# Designing a nanobody against a bacterial ABC transporter

The target is a bacterial ABC transporter, possibly just one domain of it.

Target sequence: MQYQLVLQVPADSLEGFDALLEFEDRLISELAGAGDVDGHDFGSGEINFFIITANPNLAFERCVDLLSHVGLLHHVVAAYRSLNSDEYSVVWPKTFHGEFNVA

Starting nanobody, numbered sequentially along the chain: QVQLQESGGGLVQAGGSLRLSCAASGRVTYFTLMGWYRQAPGKERELVATIFRSGSILYADSVRGRFTIARDNAKNTVYLQMNSLNPEDTAVYYCNAIGFDPELNDISEYWGQGTQVTVSS

All structures and effects described here are computed predictions, not experimental measurements.

## The CDR3 loop

Q: What does F100I do in the nanobody's CDR3?

A: The predicted effect is strongly negative compared with the parent, the design each step builds on. Phe100 lies against target Asn57, Leu58 and Glu61, whereas the isoleucine variant cannot be placed reliably. Isoleucine is also hydrophobic, so the flat ring may be what matters.

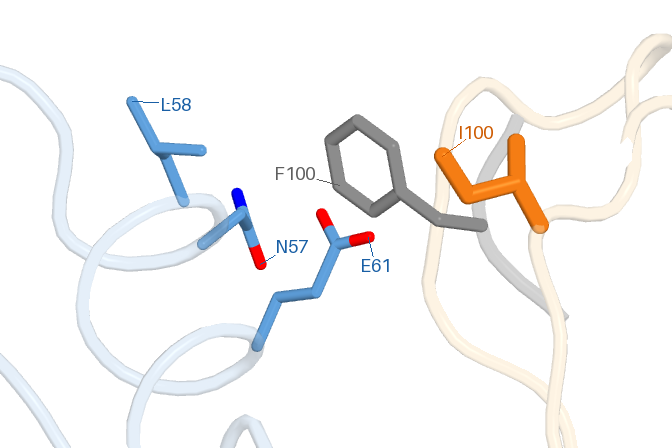
F100I beside target Asn57, Leu58 and Glu61, with the old side chain gray, the new one orange and target residues blue. The close-ups each come from a single predicted structure, whose polar contacts are dashed; some don't hold up in repeat predictions, and the text doesn't count them.

Q: How does F100R fare at the same position?

A: It underperforms badly in silico, again leaving the binding mode uncertain. Arginine could in principle pair with target Glu61, but a flexible, charged chain probably covers neighboring Leu58 poorly.

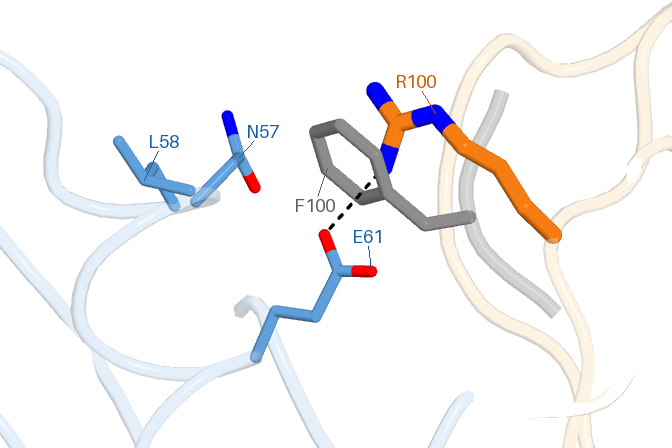
F100R with target Asn57, Leu58 and Glu61.

Q: What happens with I107Y, further along CDR3?

A: This change is predicted to destabilize the complex severely, and no dependable pose emerges. Ile107 nestles against target Phe60 and Glu61 while its backbone hydrogen-bonds to Lys94. Tyrosine may be too bulky for that space.

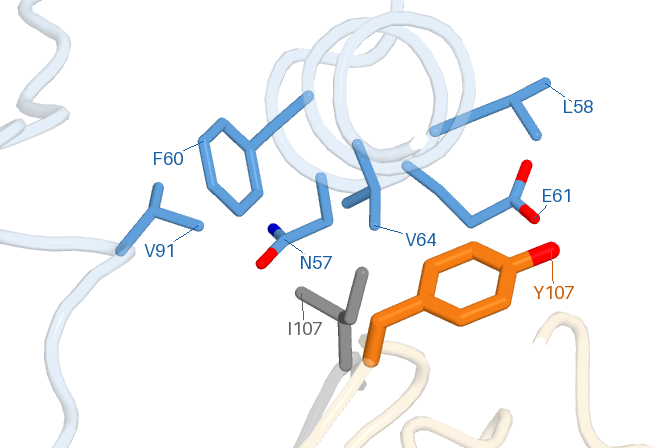
I107Y laid onto the parent's pose, with target Asn57, Leu58, Phe60, Glu61, Val64 and Val91.

Q: What comes of F100Y?

A: It outperforms the parent in silico and is carried forward. The ring still rests on target Leu58 and Glu61, though the Asn57 contact drops out in this model. Keeping an aromatic side chain probably preserves the fit, but no new hydrogen bond explains the gain.

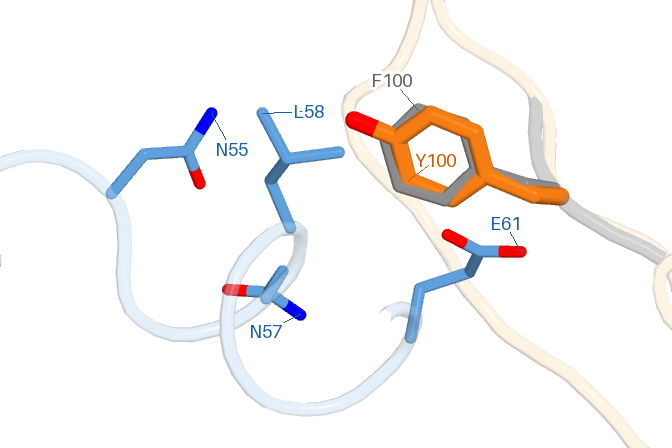
F100Y with target Asn55, Asn57, Leu58 and Glu61.

## CDR2 and the flanks of CDR3

Q: How does I57T in CDR2 compare with the parent?

A: Its predicted effect is negative, so isoleucine stays. Neither side chain touches the target consistently here, and the contacts do not account for the loss.

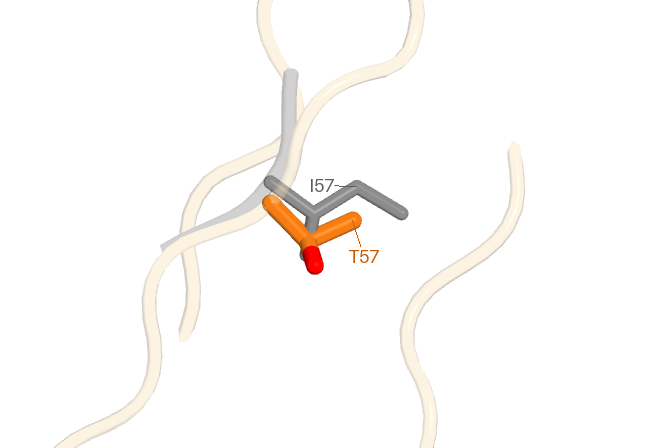
I57T, with no target residue near enough to be drawn.

Q: What follows from S108I in CDR3?

A: The change is predicted to destabilize the complex greatly. Ser108 only grazes target Trp92 and Lys94, and isoleucine makes no lasting contact. Binder Asn105 slips off target Asn57, and binder Glu109 stops packing against target His74. Gains elsewhere, from binder Arg53 to target Glu61 and binder Tyr100 to target Asn57, do not compensate. A branched, hydrophobic residue may distort this stretch of loop.

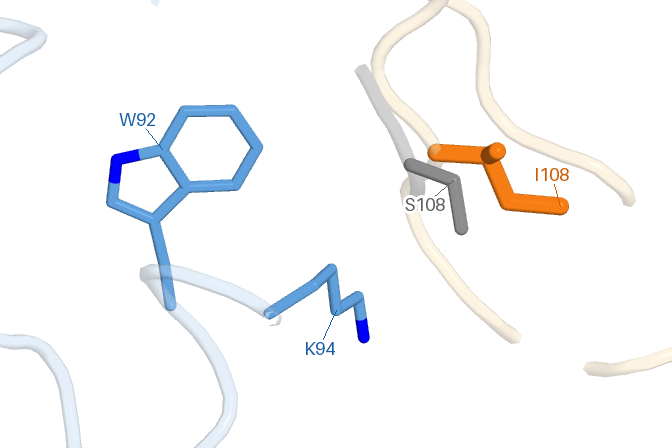
S108I with target Trp92 and Lys94.

Q: And F52H, in CDR2?

A: The predicted effect is positive, and this variant becomes the parent. Phe52 spans target Asp65, Ser68 and His69, while histidine keeps only Asp65. Binder Ser56 now hydrogen-bonds to Asp65, and binder Arg53 forms a salt bridge with target Glu61, although it also nears the like-charged target Arg62. Binder Glu109 loses its packing against target His74. A smaller, polar ring plausibly suits the acidic Asp65 better, despite covering less surface.

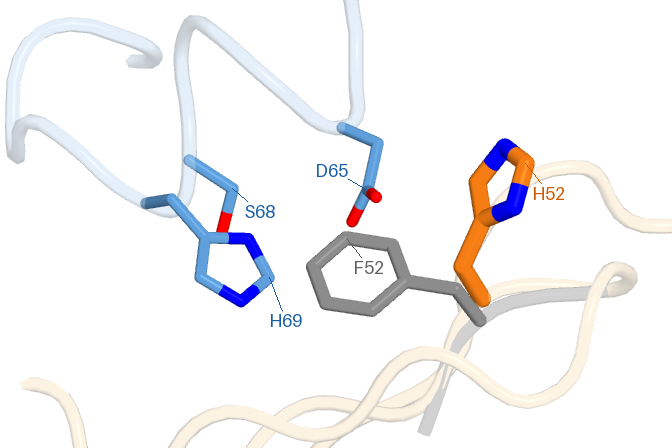
F52H with target Asp65, Ser68 and His69.

Q: What does I98T do near the start of CDR3?

A: It underperforms by a wide margin in silico, with no trustworthy placement on the target. Ile98 sits against target Leu73 and Trp92, a hydrophobic patch that probably accommodates threonine's hydroxyl poorly.

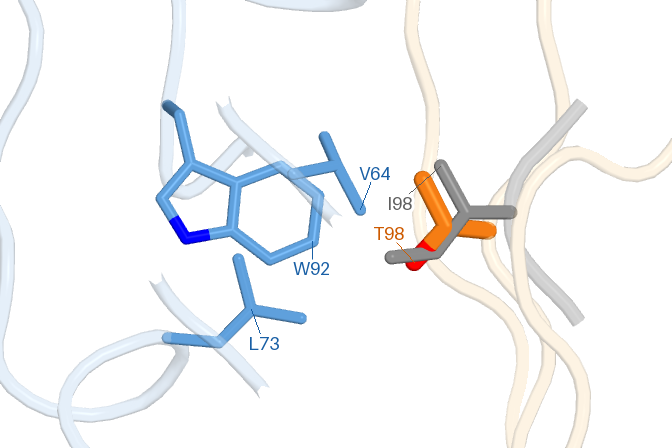
I98T with target Val64, Leu73 and Trp92.

Q: How does the complex respond to S56I in CDR2?

A: The change is predicted to destabilize it. Serine's hydrogen bond to target Asp65 gives way to glancing contact with Asp65 and His69. Binder Arg53 also leaves target Glu61 and Arg62, and binder Tyr100 leaves target Asn57. Removing a hydroxyl that partners the aspartate is the likeliest cause.

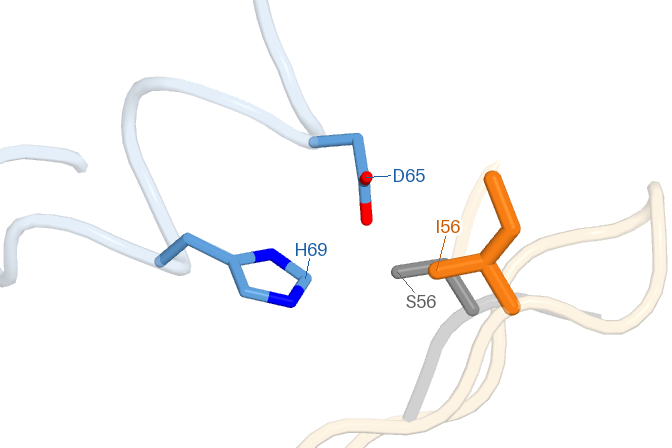
S56I with target Asp65 and His69.

## The middle of CDR3

Q: What is the effect of P102V?

A: It is predicted to stabilize the complex and joins the parent. Neither proline nor valine holds a contact with the target. However, Tyr30 in the binder's CDR1 gains a hydrogen bond to target Glu61, while binder Arg53 moves away from both Glu61 and Arg62. The benefit seems indirect, perhaps because the loop settles differently without proline's constraint.

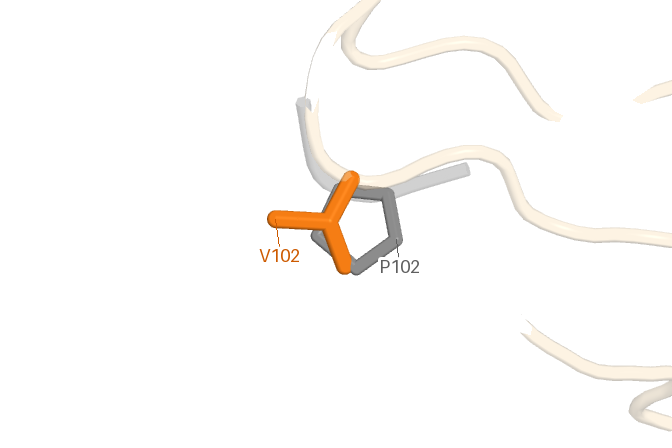
P102V, with no target residue close enough to be shown.

Q: How does Y100K perform?

A: Far below the parent in silico. Tyr100 covers target Asn57, Leu58 and Glu61 in the current parent, but the lysine variant has no well-defined pose. A possible charge pairing with Glu61 apparently cannot replace the ring.

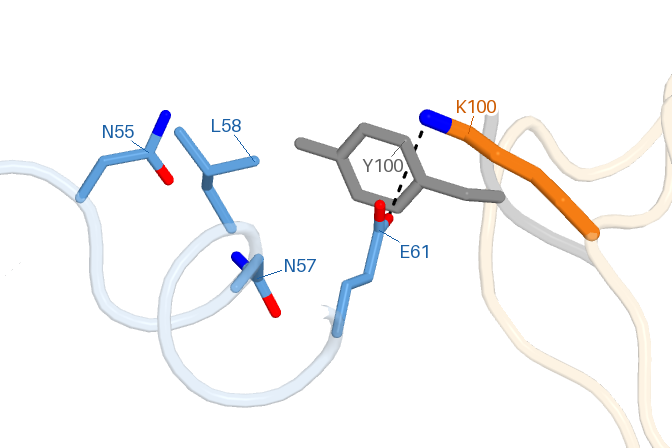
Y100K with target Asn55, Asn57, Leu58 and Glu61.

Q: What about Y100R on this parent?

A: The predicted effect is sharply negative, and the model again cannot settle on a binding mode. Arginine now fares poorly in two backgrounds, suggesting that the preference for a ring belongs to the site itself.

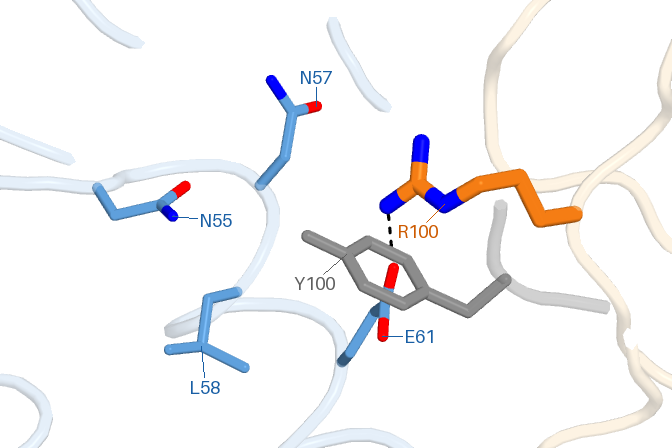
Y100R with target Asn55, Asn57, Leu58 and Glu61.

## Around the target's His69 and Trp92

Q: What does I57E bring to CDR2?

A: The predicted effect is neutral, and the parent is kept. Ile57 now brushes target His69, and the glutamate variant makes a backbone hydrogen bond to it, while binder Ser108 comes against target Lys94. These additions yield no net gain, nor do they explain why glutamate is tolerated where threonine is not.

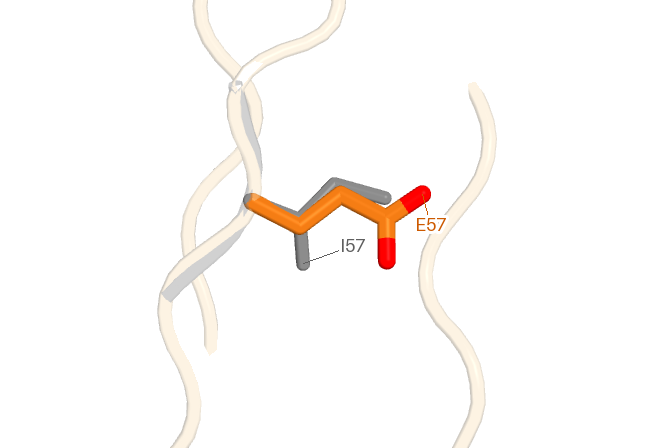
I57E, with no target residue within drawing range.

Q: Where does I98V leave the design?

A: About level with the parent in silico, so it is not adopted. Valine keeps target Trp92 but loses Leu73, while binder Ser108 and Trp111 pick up target Lys94 and His74, respectively. Valine and threonine are similar in size, so their different outcomes point to polarity as threonine's problem.

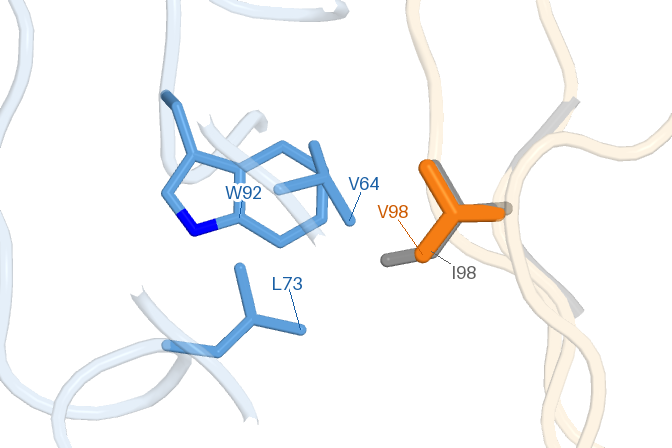
I98V with target Val64, Leu73 and Trp92.

Q: What results from S108E?

A: Predicted stability is essentially unchanged, and serine stays. Glutamate leans on target Lys94 more than serine does, but forms no salt bridge, and binder Ile107 loses its backbone hydrogen bond to that lysine. The gain and loss may cancel. Size alone therefore seems not to be isoleucine's problem at this position.

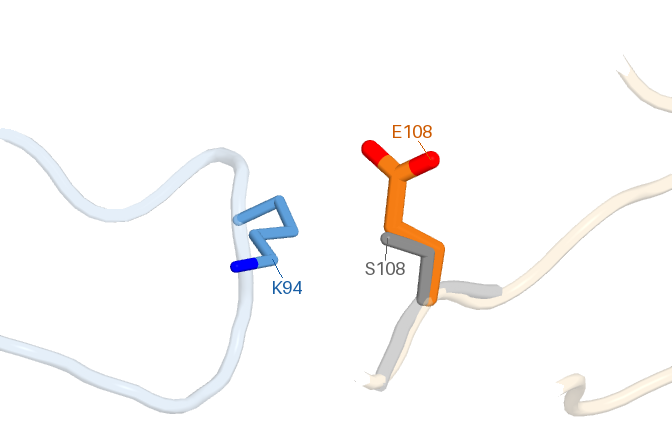
S108E with target Lys94.

Q: How does L58Y in the binder's CDR2 turn out?

A: It underperforms in silico and is dropped. Both leucine and tyrosine rest against target His69, so the larger ring finds no additional partner. The contacts leave the decline unexplained.

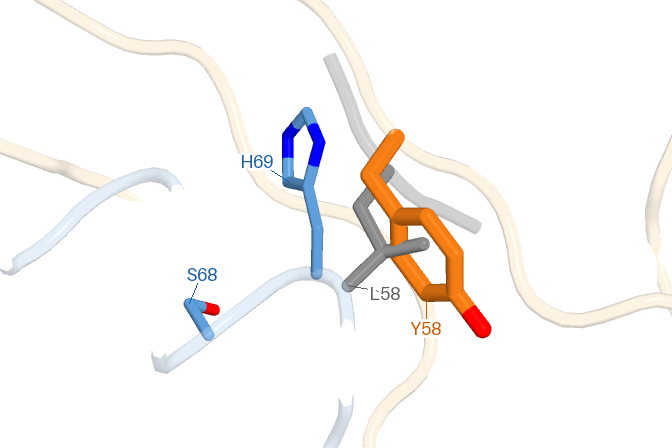
L58Y with target Ser68 and His69.

## Opposite the target's Leu58 and Glu61

Q: What does Y100N do in CDR3?

A: It is predicted to destabilize the complex heavily. Asparagine hydrogen-bonds to target Glu61 but gives up the ring's packing across Asn57, Leu58 and Glu61. Binder Ile107 picks up target Asn57, yet its backbone bond to target Lys94 disappears, as does the bond from binder Asn105 to target Asn55. The ring may thus help hold the rest of CDR3 in place.

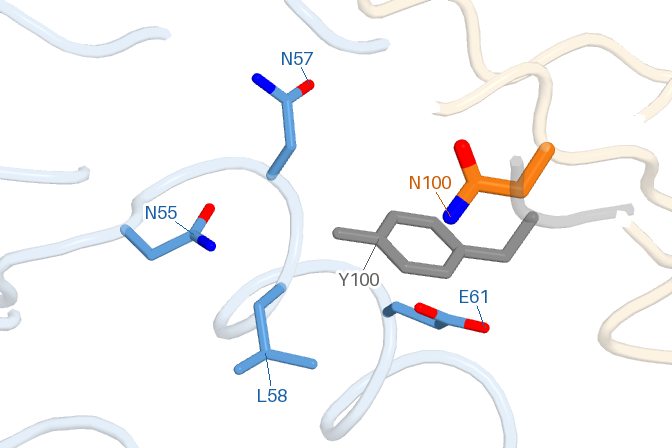
Y100N with target Asn55, Asn57, Leu58 and Glu61.

Q: And what of Y100F?

A: It performs about the same in silico, so tyrosine is retained. Phenylalanine covers the same target Asn57, Leu58 and Glu61. The ring appears to do the main work, and tyrosine's earlier advantage does not recur in this background.

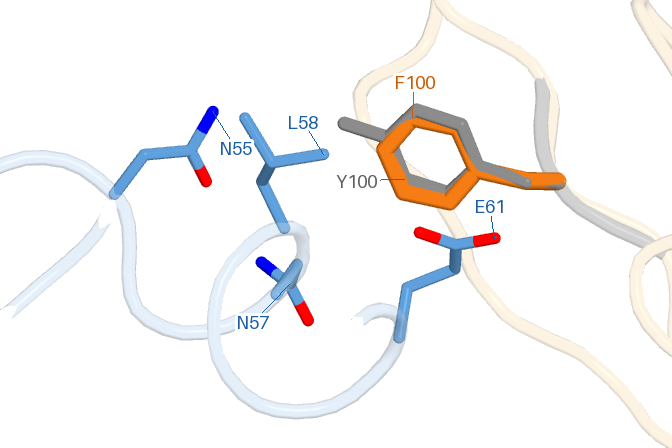
Y100F with target Asn55, Asn57, Leu58 and Glu61.

## What the target wants

The best design carries F52H+F100Y+P102V. It far outperforms the starting nanobody in silico, and its interface is modelled with confidence.

Final sequence: QVQLQESGGGLVQAGGSLRLSCAASGRVTYFTLMGWYRQAPGKERELVATIHRSGSILYADSVRGRFTIARDNAKNTVYLQMNSLNPEDTAVYYCNAIGYDVELNDISEYWGQGTQVTVSS

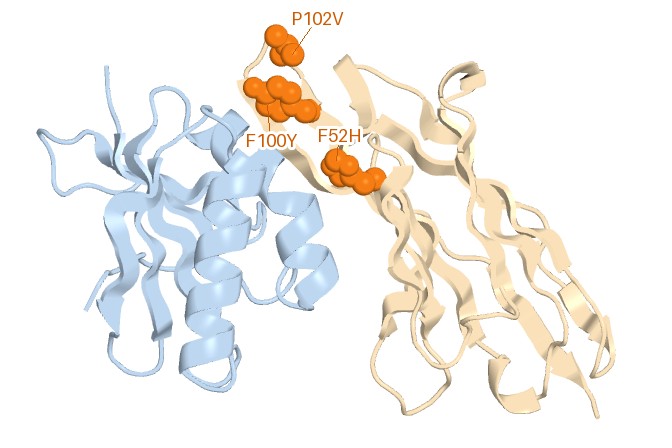
The whole final complex, with the target pale blue, the binder pale orange and side chains that differ from the start as orange spheres.

The predictions favor three hydrophobic anchors in the binder's CDR3. Position 100 needs an aromatic ring, tyrosine or phenylalanine, over target Asn57, Leu58 and Glu61. Position 98 needs isoleucine or valine at the target's Leu73 and Trp92 patch. At 107, isoleucine fits against target Phe60 and Glu61 where tyrosine does not.

Around target Asp65, the models prefer small polar partners, the binder's His52 and Ser56. They also favor valine over proline at binder position 102, probably for its effect on the loop. Further support comes from binder residues that no step changes: Tyr30 and Thr32 hydrogen-bond to target Glu61, Asn105 to target Asn55 and Glu109 to target His74, while Asp106 forms a salt bridge with target Lys94.

In the binder, the predictions argue most strongly against non-aromatic residues at 100, a polar residue at 98, a bulky ring at 107 and isoleucine at 108. Isoleucine at 56, threonine at 57 and tyrosine at 58 carry smaller predicted costs.